# Side-chain swaps in a minibinder against a BrnT family toxin

The starting design is a 77-residue minibinder that lays its third helix across the strands and adjoining helices of a bacterial BrnT family toxin.

Target sequence: MEKITRFEWDARNVGHIARHGVRPEETEEAFFGGPLFRRARKSLKAVFGRTDAGRYLFVVFVVKPGGVVRVVTARDMTAAERRYYRRDKEGLRDAEERVAGV

Starting binder: NKVPKSFIDEEIKDQIDFMKEENISQEVIDVFYKVAREEFPKMKDEYDVLEKVMSVRFAIIINGKIDIEELKDKILN

Along this helix, the binder's E46 and D48 form salt bridges with target R12 and R19, respectively, while its Y47, E51, S55 and R57 make hydrogen bonds across the interface. Binder L50, M54 and F58 cover a largely nonpolar patch on the strands, and acidic residues in the first helix pair with target R41 and K42. All structures and effects on binding described here are computed, with no experimental measurement behind them.

Each round compares one swap with the baseline, the best design up to that point.

## Round 1: D48A

The binder swap D48A ranks far lower than the starting design. Aspartate forms a salt bridge with target R19, which alanine cannot do, and the variant has no reliably modelled placement. The charge pair may help to anchor the helix, and D48 stays.

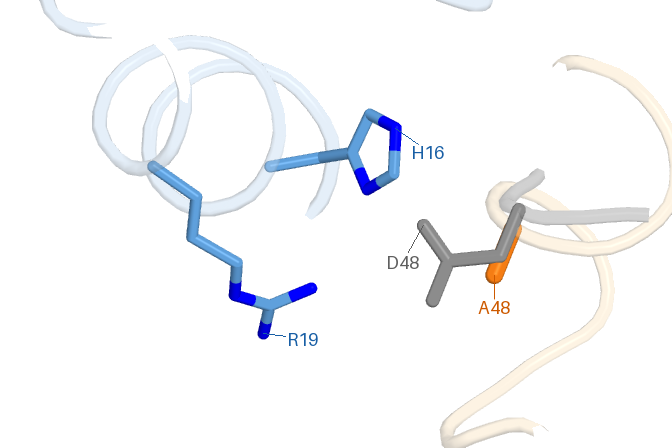
D48A beside target H16 and R19, with the old side chain in gray, the new one in orange and target residues in blue. The close-ups each come from a single predicted structure, whose polar contacts are dashed; the discussion ignores those that don't recur across predictions.

## Round 2: E51D

Predicted binding is improved by E51D. Glutamate hydrogen-bonds to target H16, H20 and T73 and also rests against H20 and T73. Aspartate keeps the bonds without that packing, so its shorter, less flexible chain may hold the carboxylate in place more easily. E51D joins the baseline.

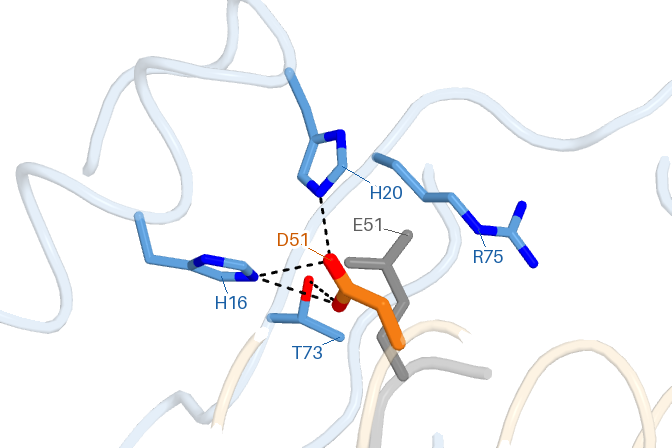
E51D with target H16, H20, T73 and R75.

## Round 3: D14E

D14E leaves predicted binding essentially unchanged. In the baseline, this first-helix aspartate forms a salt bridge with target R41, whereas the longer glutamate only grazes it. The bridge therefore seems to contribute little. The baseline keeps D14.

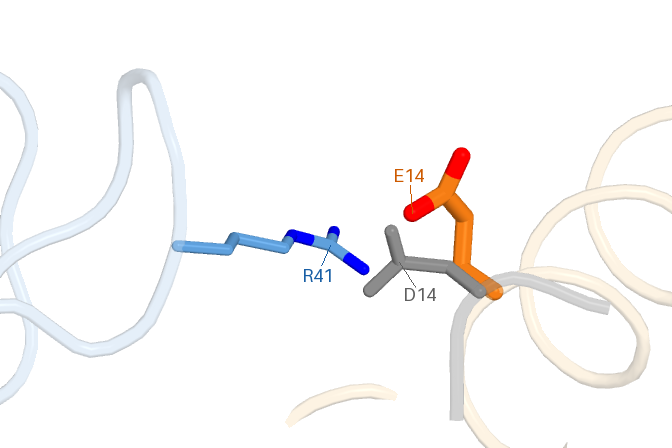
D14E next to target R41.

## Round 4: Y47V

With Y47V, the modelled interface deteriorates sharply. Tyrosine lies against target R12, H16 and V72 and hydrogen-bonds to R70, but valine retains only H16 and V72. Binder L50, M54 and R57 also lose their packing against target V72, L44 and A40, respectively, suggesting that the ring helps to seat the helix. Y47 is retained.

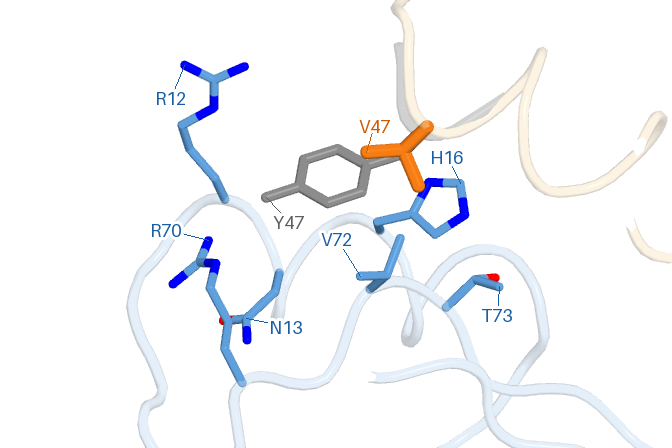
Y47V among target R12, N13, H16, R70, V72 and T73.

## Round 5: F58K

F58K is strongly disfavored by the calculation. The binder's phenylalanine nestles among target R38, A40, A46, F48 and F58. With lysine, the binder sits differently and the new side chain merely brushes target V62. A positive charge is probably a poor match for a mostly nonpolar pocket bordered by arginine, and the swap is dropped.

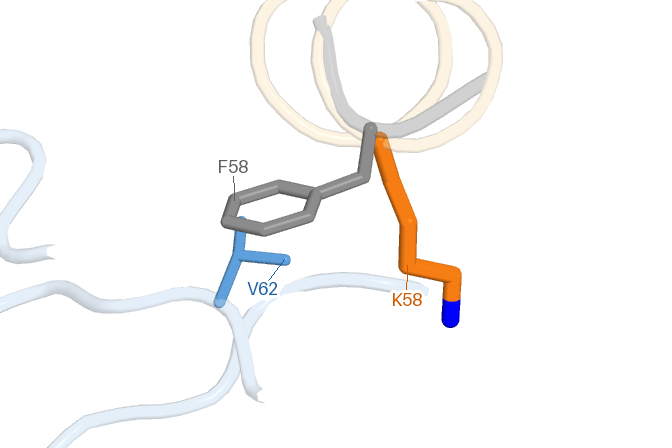
F58K with target V62, showing the earlier binder superimposed on the variant's pose.

## Round 6: F58Y

F58Y gives a much poorer predicted binder. Tyrosine still meets target R38, A46, F48 and F58, losing A40 but adding a hydrogen bond to the R39 backbone. Binder D14 also gains packing against target R41. These contacts do not readily explain so large a drop, although the hydroxyl may be costly to bury or may shift the ring. Phenylalanine stays.

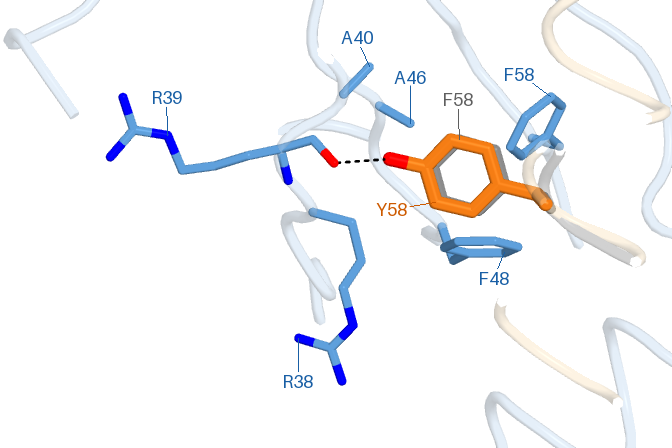
F58Y amid target R38, R39, A40, A46, F48 and F58.

## Round 7: M54W

The M54W variant ranks far below the baseline. Methionine fits against target A40, L44 and V60, while the tryptophan variant cannot be placed with confidence. The rigid indole is plausibly too bulky for this space, though there are no dependable new contacts to confirm it. M54 remains.

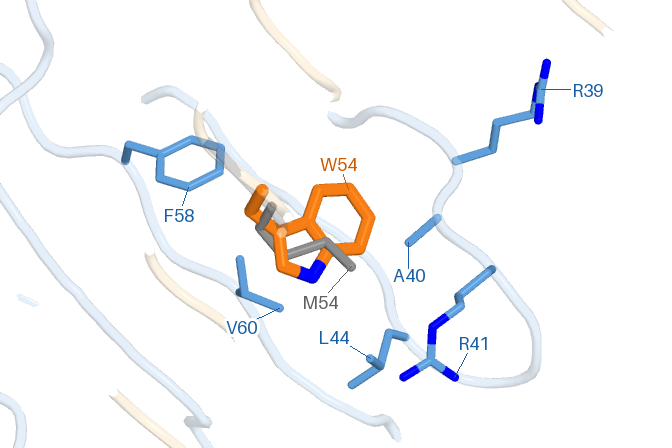
M54W with target R39, A40, R41, L44, F58 and V60.

## Round 8: R57H

R57H ranks about level with the baseline. Arginine rests on target A40 and hydrogen-bonds to its backbone, but lies near the like charge of target R41. Histidine keeps the A40 packing and bonds to R41 instead.

Elsewhere, binder E10 and D14 gain salt bridges to target K42, D14 trades its bridge to target R41 for packing, and binder D51 loses its bond to target H16. The gains and losses may cancel, and R57 is kept.

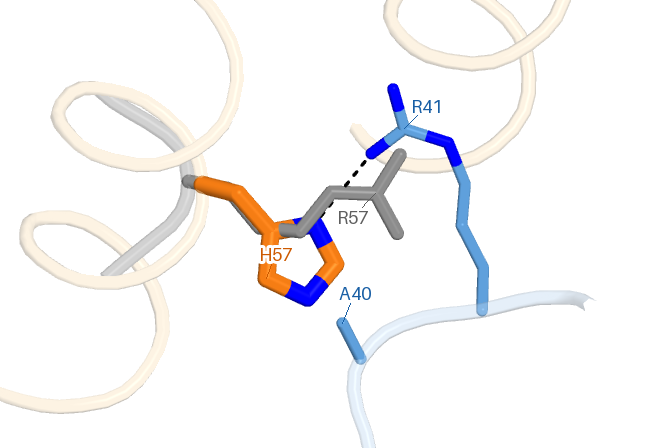
R57H beside target A40 and R41.

## Round 9: Y47Q

Predicted binding is greatly reduced by Y47Q. Glutamine touches target H16 and V72 but reproduces neither tyrosine's packing against R12 nor its hydrogen bond to R70. Binder D14 and R57 gain packing against target R41, while R57 loses it against target A40. Polarity alone appears to be no substitute for the tyrosine's shape and reach, and the baseline stands.

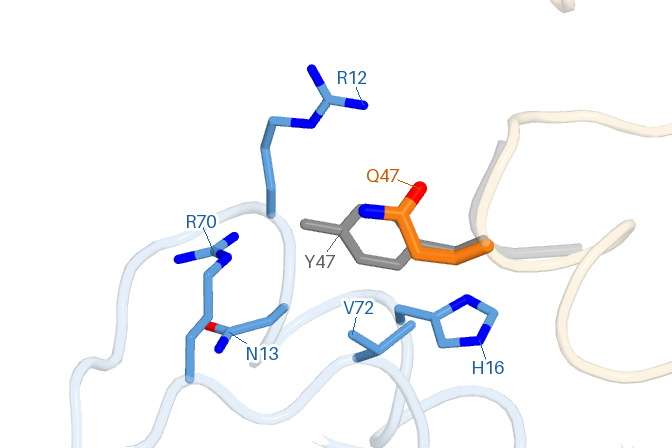
Y47Q with target R12, N13, H16, R70 and V72.

## Round 10: S55N

The modelled interface improves with S55N. Serine and asparagine both hydrogen-bond to target R75, so the contacts alone do not explain the gain. The longer amide may meet the arginine at a better distance or angle. The baseline now carries E51D and S55N.

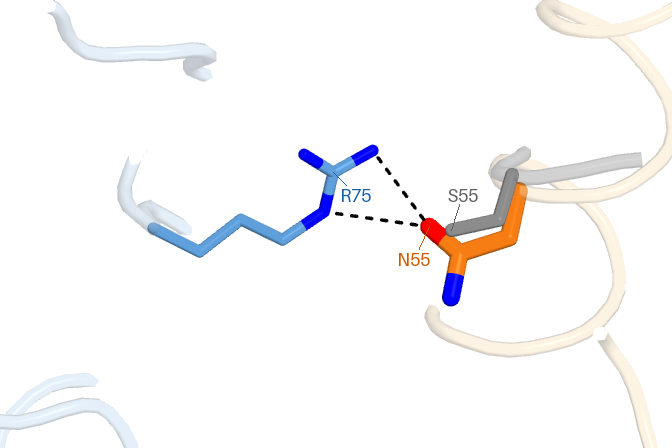
S55N alongside target R75.

## Round 11: Y47M

Y47M ranks much lower than the updated baseline. Methionine preserves the packing against target H16 and V72 and adds N13, but loses the hydrogen bond to target R70. Valine and glutamine lack this bond too, which points to a need for tyrosine's hydroxyl, its ring or both. The swap is not carried forward.

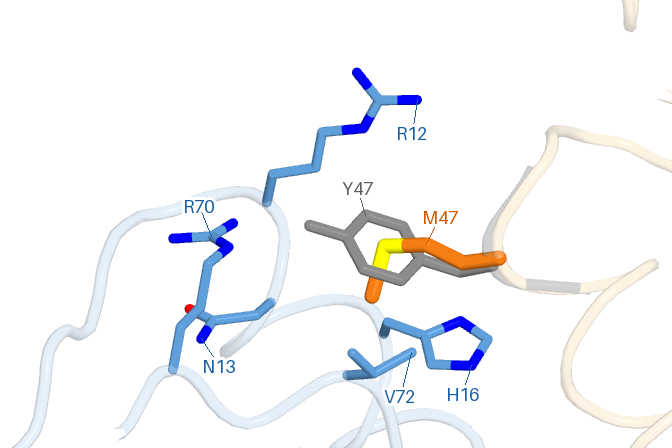
Y47M among target R12, N13, H16, R70 and V72.

## Round 12: K74M

The calculation disfavors K74M. This lysine, in the binder's fourth helix, makes only glancing contact with target T78, and methionine has no persistent partner on the target. So small a change in contact leaves the result unexplained. K74 stays in the baseline.

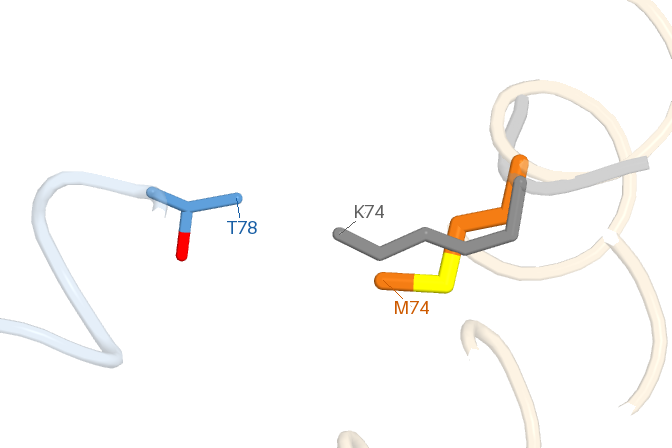
K74M near target T78.

## Round 13: D51Y

D51Y yields a far poorer predicted binder. Aspartate hydrogen-bonds to target H16, H20 and T73, whereas the tyrosine variant has no trustworthy binding arrangement. A large neutral ring probably cannot fit a polar site that accepts either acidic side chain. D51 is retained.

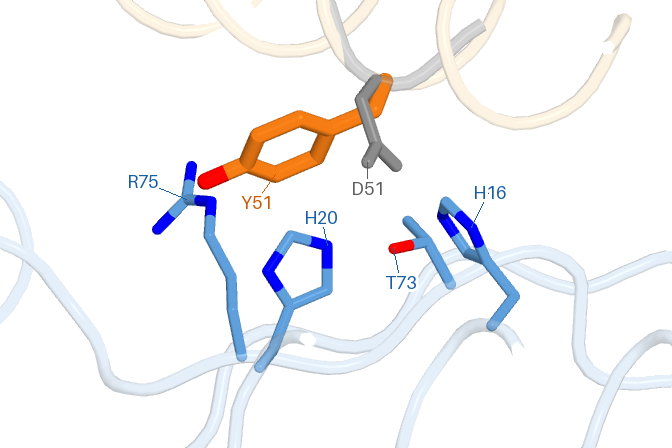
D51Y with target H16, H20, T73 and R75, showing the variant superimposed on the earlier design's pose.

## Round 14: M54I

M54I makes the modelled interface deteriorate markedly. In the baseline, methionine contacts target L44 and V60; isoleucine keeps V60 but exchanges L44 for target F58. A new salt bridge from binder E10 to target K42 and packing of binder Y47 against target N13 do not compensate. Branching close to the backbone may fit poorly here, and methionine is kept.

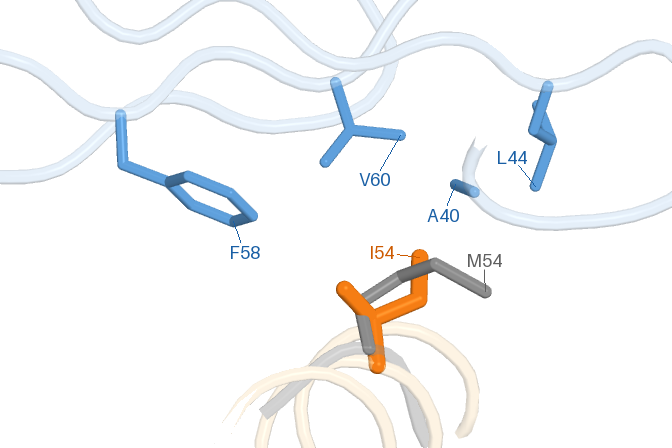
M54I beside target A40, L44, F58 and V60.

## Round 15: M54L

With M54L, predicted binding is reduced. Leucine keeps methionine's contact with target V60 but not with L44, and binder L50 no longer rests against target V72. The penalty is smaller than for isoleucine, yet both results suggest that methionine's unbranched reach matters beyond its hydrophobicity. The baseline is unchanged.

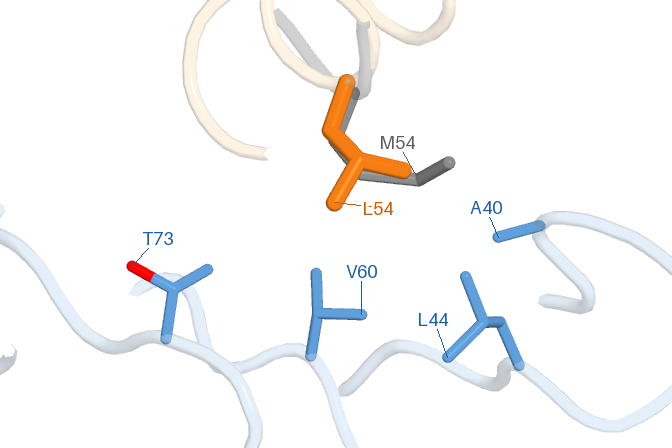
M54L with target A40, L44, V60 and T73.

## Round 16: R57G

R57G is heavily disfavored by the calculation. Arginine here lies against target A40 and R41 and hydrogen-bonds to the A40 backbone, while glycine makes no lasting contact. The drop comes despite new salt bridges from binder E10 and D14 to target K42 and packing of binder Y47 against target N13. Since histidine is tolerated, the likely causes are lost side-chain contact and glycine's tendency to destabilize helices. R57 stays.

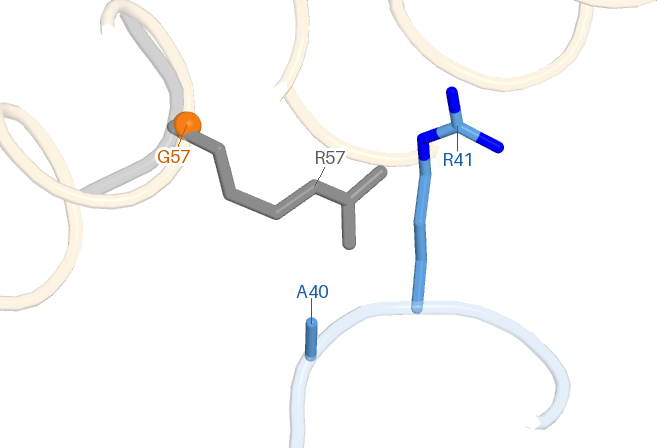
R57G next to target A40 and R41.

## The final design: E51D and S55N

The best design overall carries E51D and S55N. It ranks far higher than the starting design, and its interface is predicted with confidence.

Final binder: NKVPKSFIDEEIKDQIDFMKEENISQEVIDVFYKVAREEFPKMKDEYDVLDKVMNVRFAIIINGKIDIEELKDKILN

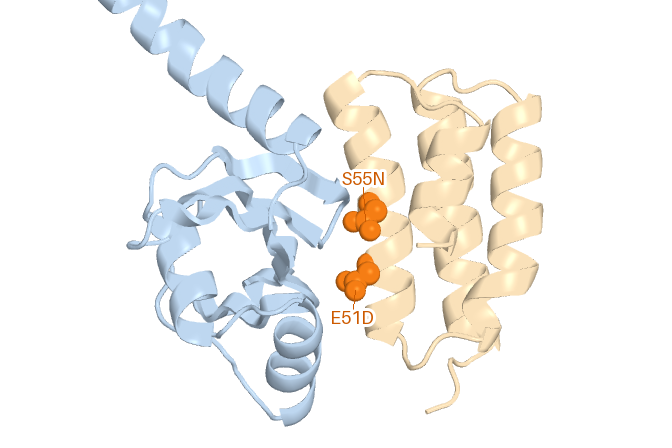
The whole final complex, with the target in pale blue, the binder in pale orange and the side chains changed by E51D and S55N as orange spheres.

## What this target wants from a binder

The predictions favor a helix that covers the target's nonpolar strand surface and offers hydrogen-bond acceptors to the surrounding histidines and arginines. For packing, they prefer phenylalanine at binder position 58, in the pocket around target A46, F48 and F58, and flexible methionine at binder position 54, against target L44 and V60. Binder position 47 does best with tyrosine, which both covers target H16 and V72 and bonds to R70.

Among the binder's polar residues, the calculation favors D48 opposite target R19, the short acid D51 at target H16, H20 and T73, and the amide N55 at target R75. Binder position 57 appears to need a side chain that reaches target A40 and R41, with arginine and histidine serving about equally. Either acid is accepted at binder position 14, and lysine is preferred to methionine at 74 for unclear reasons.

On the binder, the predictions argue against removing the charge at 48, large rings at 51 or 54, branched chains at 54, glycine at 57, a positive charge or hydroxyl at 58, and nonaromatic replacements at 47. Extra salt bridges from the first helix are not predicted to make up for a poorer fit along the third.